# Design review: a minibinder for a phage head-tail joining protein

The target, a phage head-tail joining protein from Eubacteriales: MRKMNQRIIISKYIGEVQNDNGFDEPTWDDEYYSCWSAFKQVSGKEFISAKANNSENIVTFTVRYCNKTKVLLEVGETKKYKVIYKNNDYDILFCSDYNNLHQWIDIKAEVKV

The starting binder, 86 residues long: NRQIRIVRRLLRILYDRGQRLIEQRRQERRQRRRQQGQPPNPNQPDPDDPNTPPGPEDDEPDEETEQIERIQAILRRLLRRLQAQQ

This is the structural model for those sequences.
């Protein structure tokens, strides 16, 4: 197992508010959950999601399975969350329960430009 | 844009401080174990070793870490606003 020494924030979508220009802008709860993770750069050949447009920038965050993180595995809920790592936003592509053991969750993510 | 550079620098400083606090906590735990005379167990990982997965209780931030993360959240919101003005 890679070192779990990287602090991340799992941020939850709250809703939209109108910005100063009159357009709707998403708001995020950056205090939803903060945890330790293992970080890994993922090669594009190992990534099977059809939504990945730039495989060189895909990363994996491995976090502990718990009440706050298991929601990432629910259909339709994953897109309501993002990862903040080193103060950069990462879009979550998909999440999986490692070997279905309810111990570790692998979060496949891509840095948001 | 000078304001964006300043905010990014502050975010980096706060991130680095959080990482230093984490290392200090690990060193303090190691020092307490040595003072108590507990020998390392060669058959089990050292819980303060960065290669050892933290336990569930380690995921909760302490108060100082929570404050550092809260300030970073405020600065990230400011940064997003400044970038939208470009």
């Amino acid at each position: 197992m890679r070192k779990m020494n990287q602090r991340i924030i799992i941020s939850k979508y709250i809703g939209e508010v109108q910005n100063d220009n009159g357009f709707d802008e998403p708001t995020w709860d950056d205090e939803y959950y903060s945890c330790w993770s293992a970080f890994k750069q993922v090669s594009g050949k190992e990534f099977i999601s059809a939504k990945a447009n730039n495989s060189e920038n895909i990363v994996t965050f491995t976090v502990r399975y718990c009440n706050k993180t298991k929601v990432l595995l629910e259909v339709g809920e994953t897109k309501k969350y993002k990862v903040i790592y080193k103060n950069n936003d990462y879009d979550i592509l998909f999440c999986s329960d490692y070997n279905n053991l309810h111990q570790w969750i692998d979060i496949k993510a891509e840095v948001k430009v | 844009n000078r304001q964006i550079r300043i905010v990014r620098r502050l975010l980096r400083i706060l991130y680095d401080r959080g990482q230093r606090l984490i290392e200090q906590r690990r060193q303090e735990r190691r020092q307490r174990r040595r003072q108590q005379g507990q020998p390392p167990n060669p058959n089990q990982p050292d819980p303060d070793d960065p290669n050892t997965p933290p336990g569930p209780e380690d995921d909760e931030p302490d108060e100082e870490t929570e404050q550092i993360e809260r300030i970073q959240a405020i600065l990230r919101r400011l940064l997003r606003r400044l970038q939208a003005q470009q």

## The site

The binder meets the target with two helices and the loop between them. That loop covers target M4, W36 and R64, pairing binder D59 with the arginine. Helix 1 lays L11, Y15 and I22 against target N87, K86 and W36, respectively. Helix 2 is more polar in its contacts, pairing E69 with target R7, and R76 and R80 with target D30.

All structures and binding changes here come from computational prediction, and none has been measured. Each mutant is made from, and compared with, the parent sequence, meaning the best binder up to that point.

## Charged positions in the loop and helices

D59K+R76N sends computed binding sharply down. In the parent sequence, binder D59 forms a salt bridge with target R64, rests against C35 and makes backbone-mediated hydrogen bonds with R7 and W36. Binder R76 pairs with target D30, lies against I84 and hydrogen-bonds to N87. The mutant cannot be placed reliably on the target. A lysine facing an arginine and the loss of the charge opposite D30 are both plausible causes.

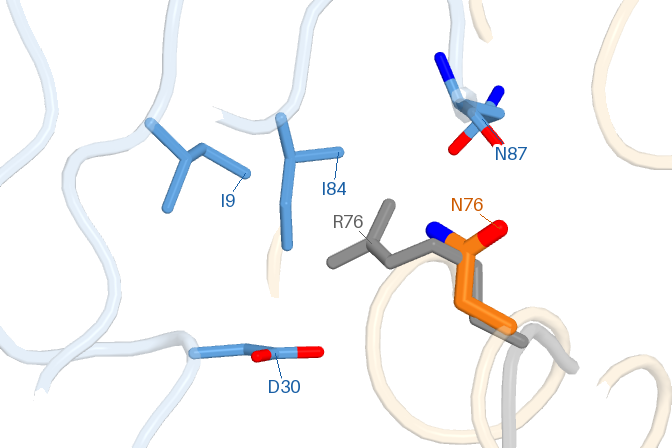
R76N laid onto the parent's pose near target I9, D30, I84 and N87, with the old side chain gray, the new one orange and target residues blue. In every panel, a dashed line is a polar contact in that particular model; the text goes by what most predictions agree on, which may be fewer bonds.

E23M leaves computed binding about level. Neither glutamate nor methionine keeps a lasting contact with the target from this helix 1 position, so the added hydrophobic surface appears to go unused. The mutation is not kept.

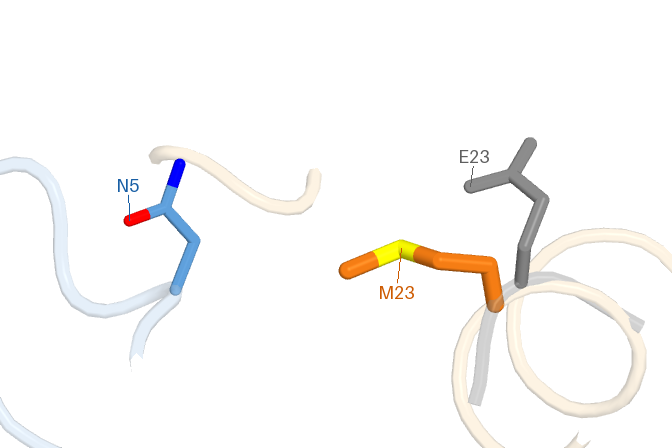
Binder E23M beside target N5.

With N51D+R70I, computed binding hardly moves. Binder N51 already leans on target K3, and aspartate adds a salt bridge to it. On helix 2, I70 settles against target E31, which arginine only grazed. Meanwhile, binder P53 loses contact with target W104, and binder E69 loses its salt bridge to target R7. The gains and losses may cancel, and the parent sequence stays.

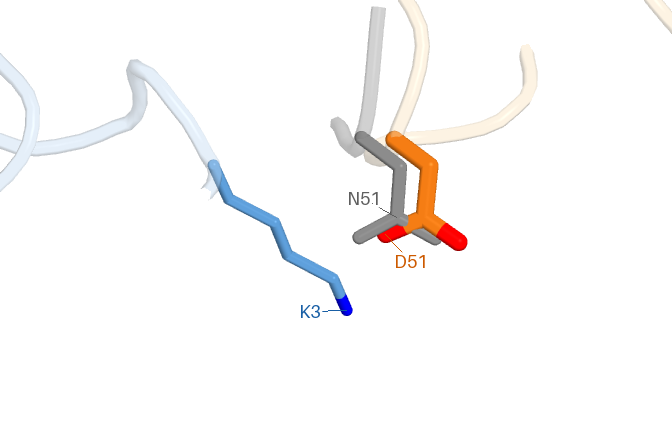
Binder N51D beside target K3.

## Helix 1 against target K86 and N87

Computed binding goes far down with Y15M+R70N. Binder Y15 had rested on target K86, while binder R70 only brushed target E31, and the mutant has no dependable bound arrangement. An aromatic ring offers a lysine's hydrocarbon stem a flat surface that methionine lacks. That makes Y15M the likelier cause, although R70N cannot be excluded.

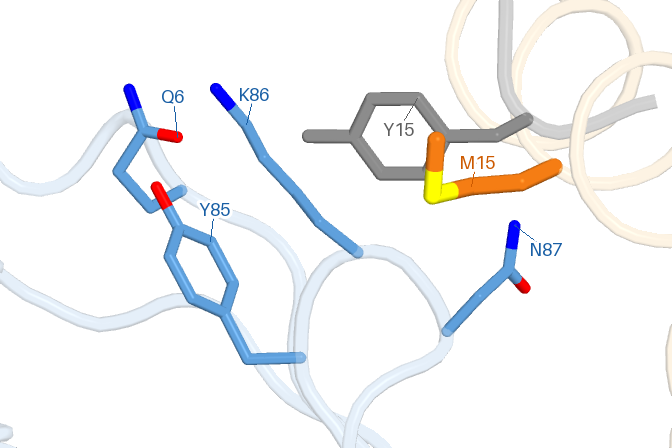
Binder Y15M among target Q6, Y85, K86 and N87.

L11H alone takes computed binding steeply down. Binder L11 lies against target N87 and hydrogen-bonds to it through the backbone, whereas the histidine mutant yields no convincing complex. Histidine has the same backbone, so the trouble probably lies in replacing a branched, nonpolar side chain with a polar ring. That could disturb either the fit against N87 or the binder's own helix packing.

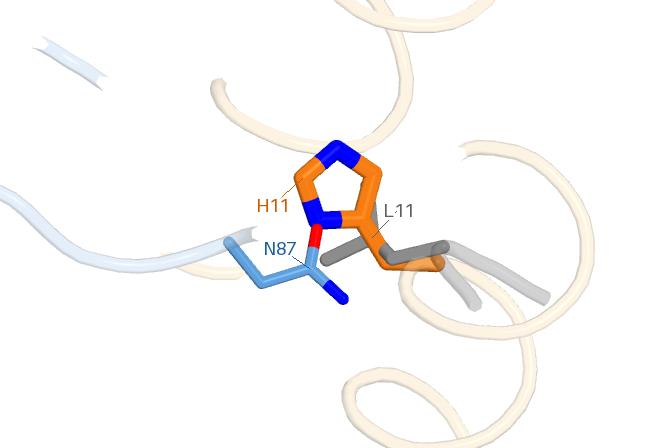
Binder L11H beside target N87.

## Around target R64, D30 and the neighboring strands

For Q27R+G55L, computed binding goes up. The mutated residues' contacts do not explain why: binder position 27, on helix 1, has no persistent partner before or after, and loop position 55 only skims target R64 in both forms. Elsewhere, binder Q19 gains a hydrogen bond to the backbone of target N5 and binder R26 comes to rest on target W36, while binder E69 loses its salt bridge to target R7. Helix 1 may be seated better, through either mutation or both. The pair joins the parent sequence.

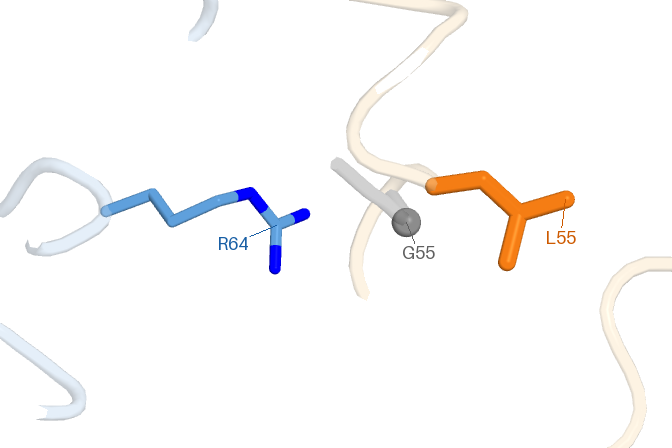
Binder G55L beside target R64.

L11T+R76E brings computed binding down a long way, and the binder's placement becomes uncertain. Threonine is shorter than the leucine that met target N87 and less suited to a helix. Glutamate at binder position 76 turns a salt bridge with target D30 into a likely repulsion. Either mutation could account for the loss.

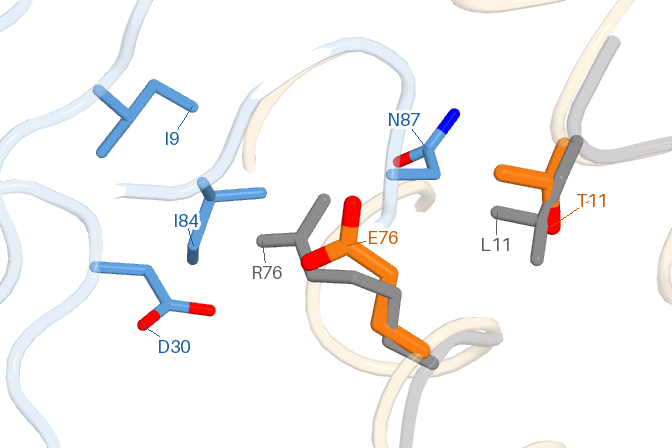
Binder L11T+R76E laid onto the parent's pose near target I9, D30, I84 and N87.

Computed binding drops heavily with D59W, leaving no trustworthy model of the complex. Tryptophan removes the charge that paired with target R64 and puts a bulky ring where a small carboxylate reached the backbone of target W36. This single mutation shows that binder position 59 matters in itself. Since the earlier lysine was also larger and not acidic, a compact, negative side chain seems to suit this spot.

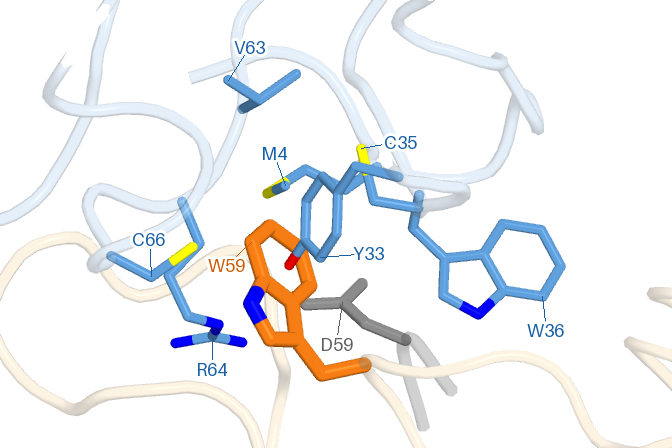
Binder D59W laid onto the parent's pose among target M4, Y33, C35, W36, V63, R64 and C66.

Under Y15L+E60R, computed binding goes sharply down, with no settled position for the binder. Leucine removes the ring that lay on target K86. Binder E60 made only glancing contact with target Y33, but arginine reverses a charge right beside binder D59. Both mutants lacking Y15 fare badly, which suggests that the ring is useful, though each carries a second mutation.

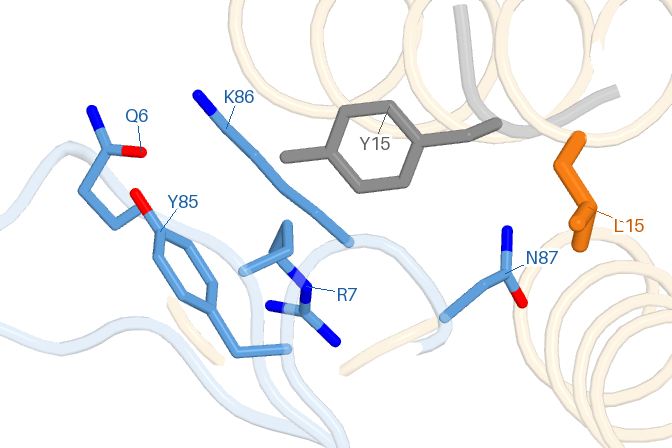
Binder Y15L laid onto the parent's pose near target Q6, R7, Y85, K86 and N87.

D58N+E69D pushes computed binding far down. In the parent sequence, binder D58 makes backbone hydrogen bonds with target R7 and W36, and binder E69 hydrogen-bonds to target S34. Neither replacement holds a contact. The loop also shifts: binder P53 takes over from P54 against target M4, binder P56 meets target C66, and binder D59 leaves target C35. Aspartate may be too short to reach S34, or losing the charge at binder position 58 may reshape the loop. Even conservative substitutions can upset polar contacts that depend on exact geometry.

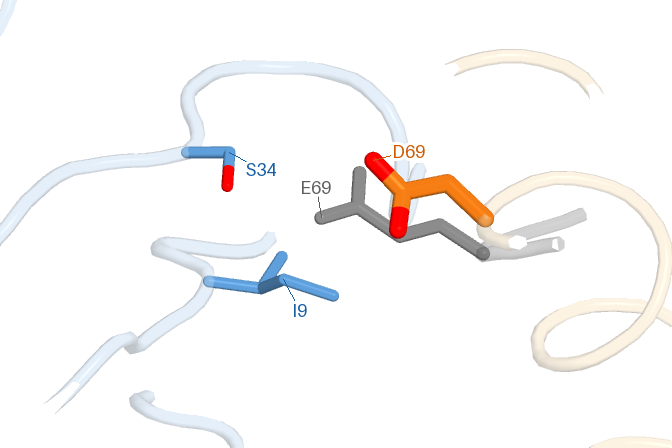
Binder E69D near target I9 and S34.

With L11F+E23Q, computed binding falls steeply, and no reliable complex emerges. Binder E23 was only at the fringe of target W36, so suspicion falls mainly on the phenylalanine facing target N87. Histidine, threonine and phenylalanine at binder position 11 all accompany large losses. Leucine's shape may therefore matter beyond its hydrophobicity, although only histidine is tested alone.

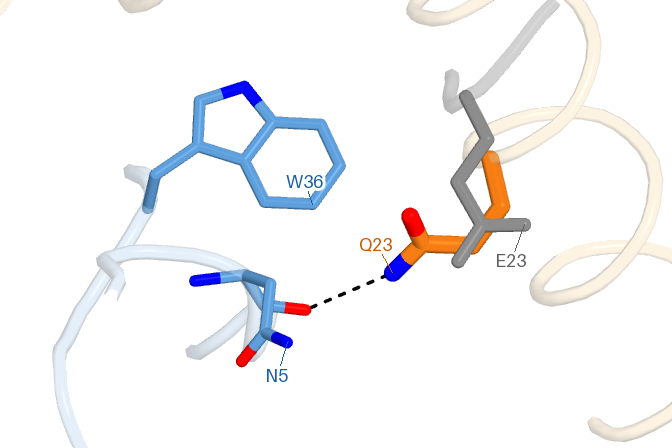
Binder E23Q near target N5 and W36.

## Helix 1 over target W36

E23M+P40Q moves computed binding up. Binder M23 now lies against target N5 and W36, and its flexible, nonpolar side chain is a reasonable match for an indole ring. Binder position 40, in the loop, has no regular target contact as proline or glutamine. The methionine packing is an attractive explanation, but E23M alone made no difference in the starting binder. Any benefit may depend on P40Q or on the inherited Q27R+G55L. Both new mutations are carried forward.

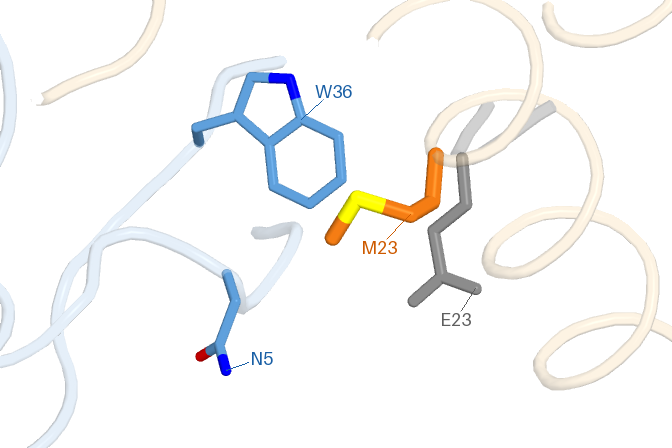
Binder E23M near target N5 and W36.

Computed binding goes up with I22A. Alanine still touches target R7 and W36, as isoleucine did. In addition, binder Y15 gains a hydrogen bond to target Q6, and binder Q19 gains one to the backbone of target R7. The smaller, helix-favoring residue probably lets helix 1 sit closer, bringing its polar neighbors within reach. I22A enters the parent sequence.

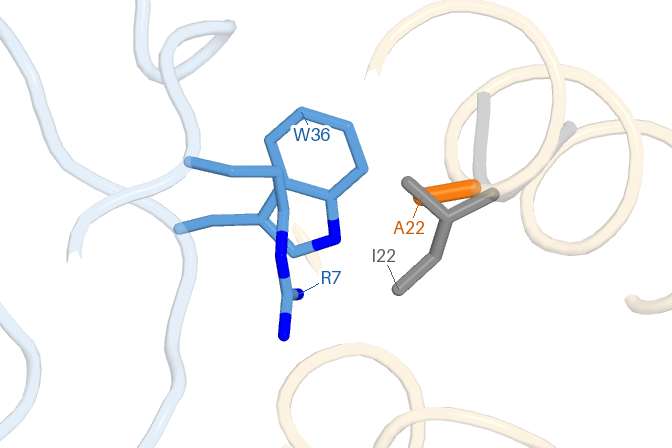
Binder I22A near target R7 and W36.

## The loop along the target's N-terminal end

P53I has little effect on computed binding. Binder P53 has no stable contact in this parent sequence, whereas isoleucine reaches target W104, and the adjacent binder T52 forms a backbone-to-backbone hydrogen bond with target M4. These additions bring no clear benefit, perhaps because the loop gives up some of proline's rigidity. The proline stays.

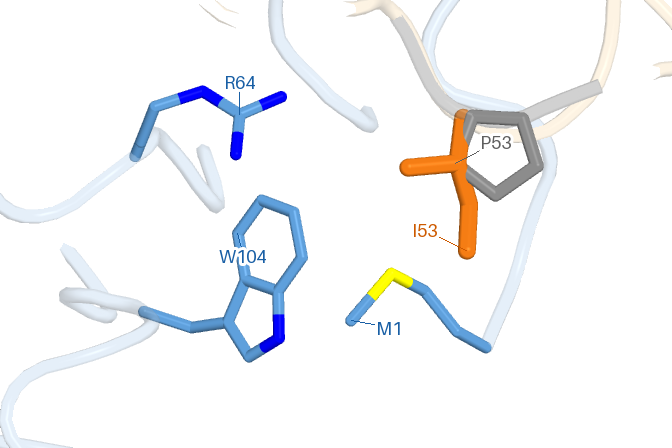
Binder P53I near target M1, R64 and W104.

Computed binding holds steady with N51Y. Tyrosine rests on target K3 just as asparagine does, and the larger ring finds no additional partner. The parent sequence is unchanged.

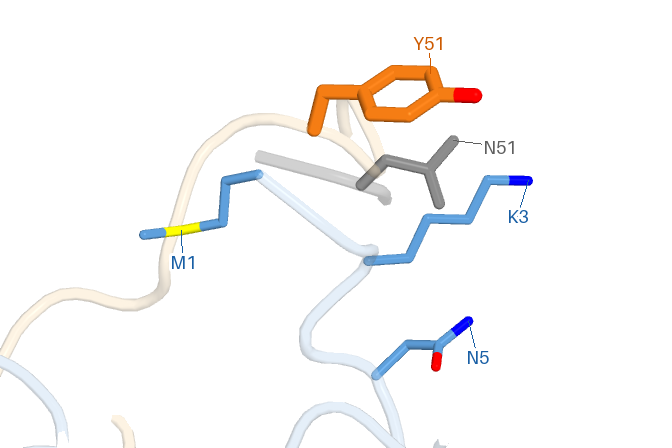
Binder N51Y near target M1, K3 and N5.

After P54L, computed binding is about the same. Leucine preserves the packing against target M4 and W36 but loses the backbone hydrogen bond to target R64. The hydrogen bonds from binder Y15 to target Q6 and from binder D58 to target R7 also disappear. Nonpolar cover may be the main job of this position. The mutation is not adopted.

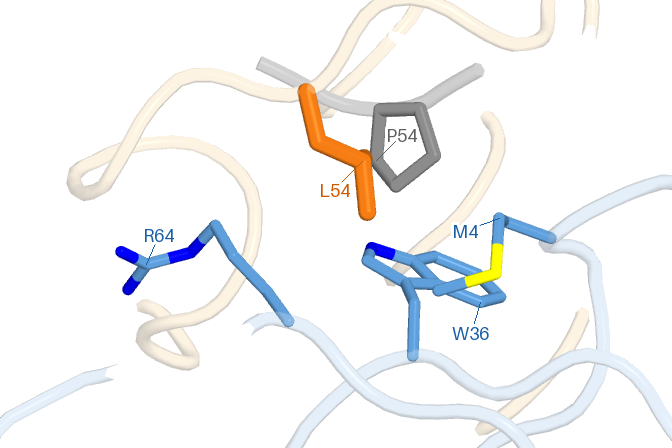
Binder P54L near target M4, W36 and R64.

## The whole interface

The best design carries I22A+E23M+Q27R+P40Q+G55L. Its computed binding is far above that of the starting binder, and its interface is predicted with confidence.

Its sequence: NRQIRIVRRLLRILYDRGQRLAMQRRRERRQRRRQQGQPQNPNQPDPDDPNTPPLPEDDEPDEETEQIERIQAILRRLLRRLQAQQ

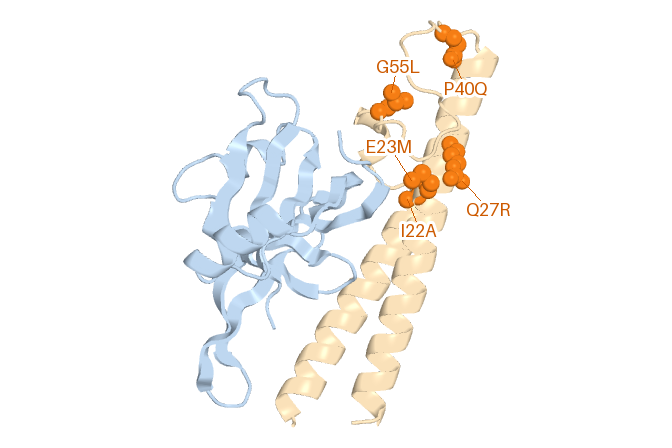
The final complex, with the target pale blue, the binder pale orange and side chains that differ from the start as orange spheres.

The predictions favor a small acidic residue at binder position 59, against target R64 and the W36 backbone, and leucine at binder position 11, against target N87. Single mutations support both. They also favor keeping binder Y15 as a ring on target K86, binder R76 as a positive charge by target D30, and binder D58 and E69 along the target's strands, though that evidence comes only from double mutants.

Over target W36, the preferred arrangement is a small residue at binder position 22, with binder M23 and R26 covering the ring. Binder loop positions 51, 53 and 54 tolerate the replacements tried, but extra contacts there do not raise computed binding. The changes to avoid, on these predictions, are bulk or positive charge at binder position 59, rings or threonine at 11, loss of the ring at 15, loss of the positive charge at 76, and neutralizing 58 while shortening 69.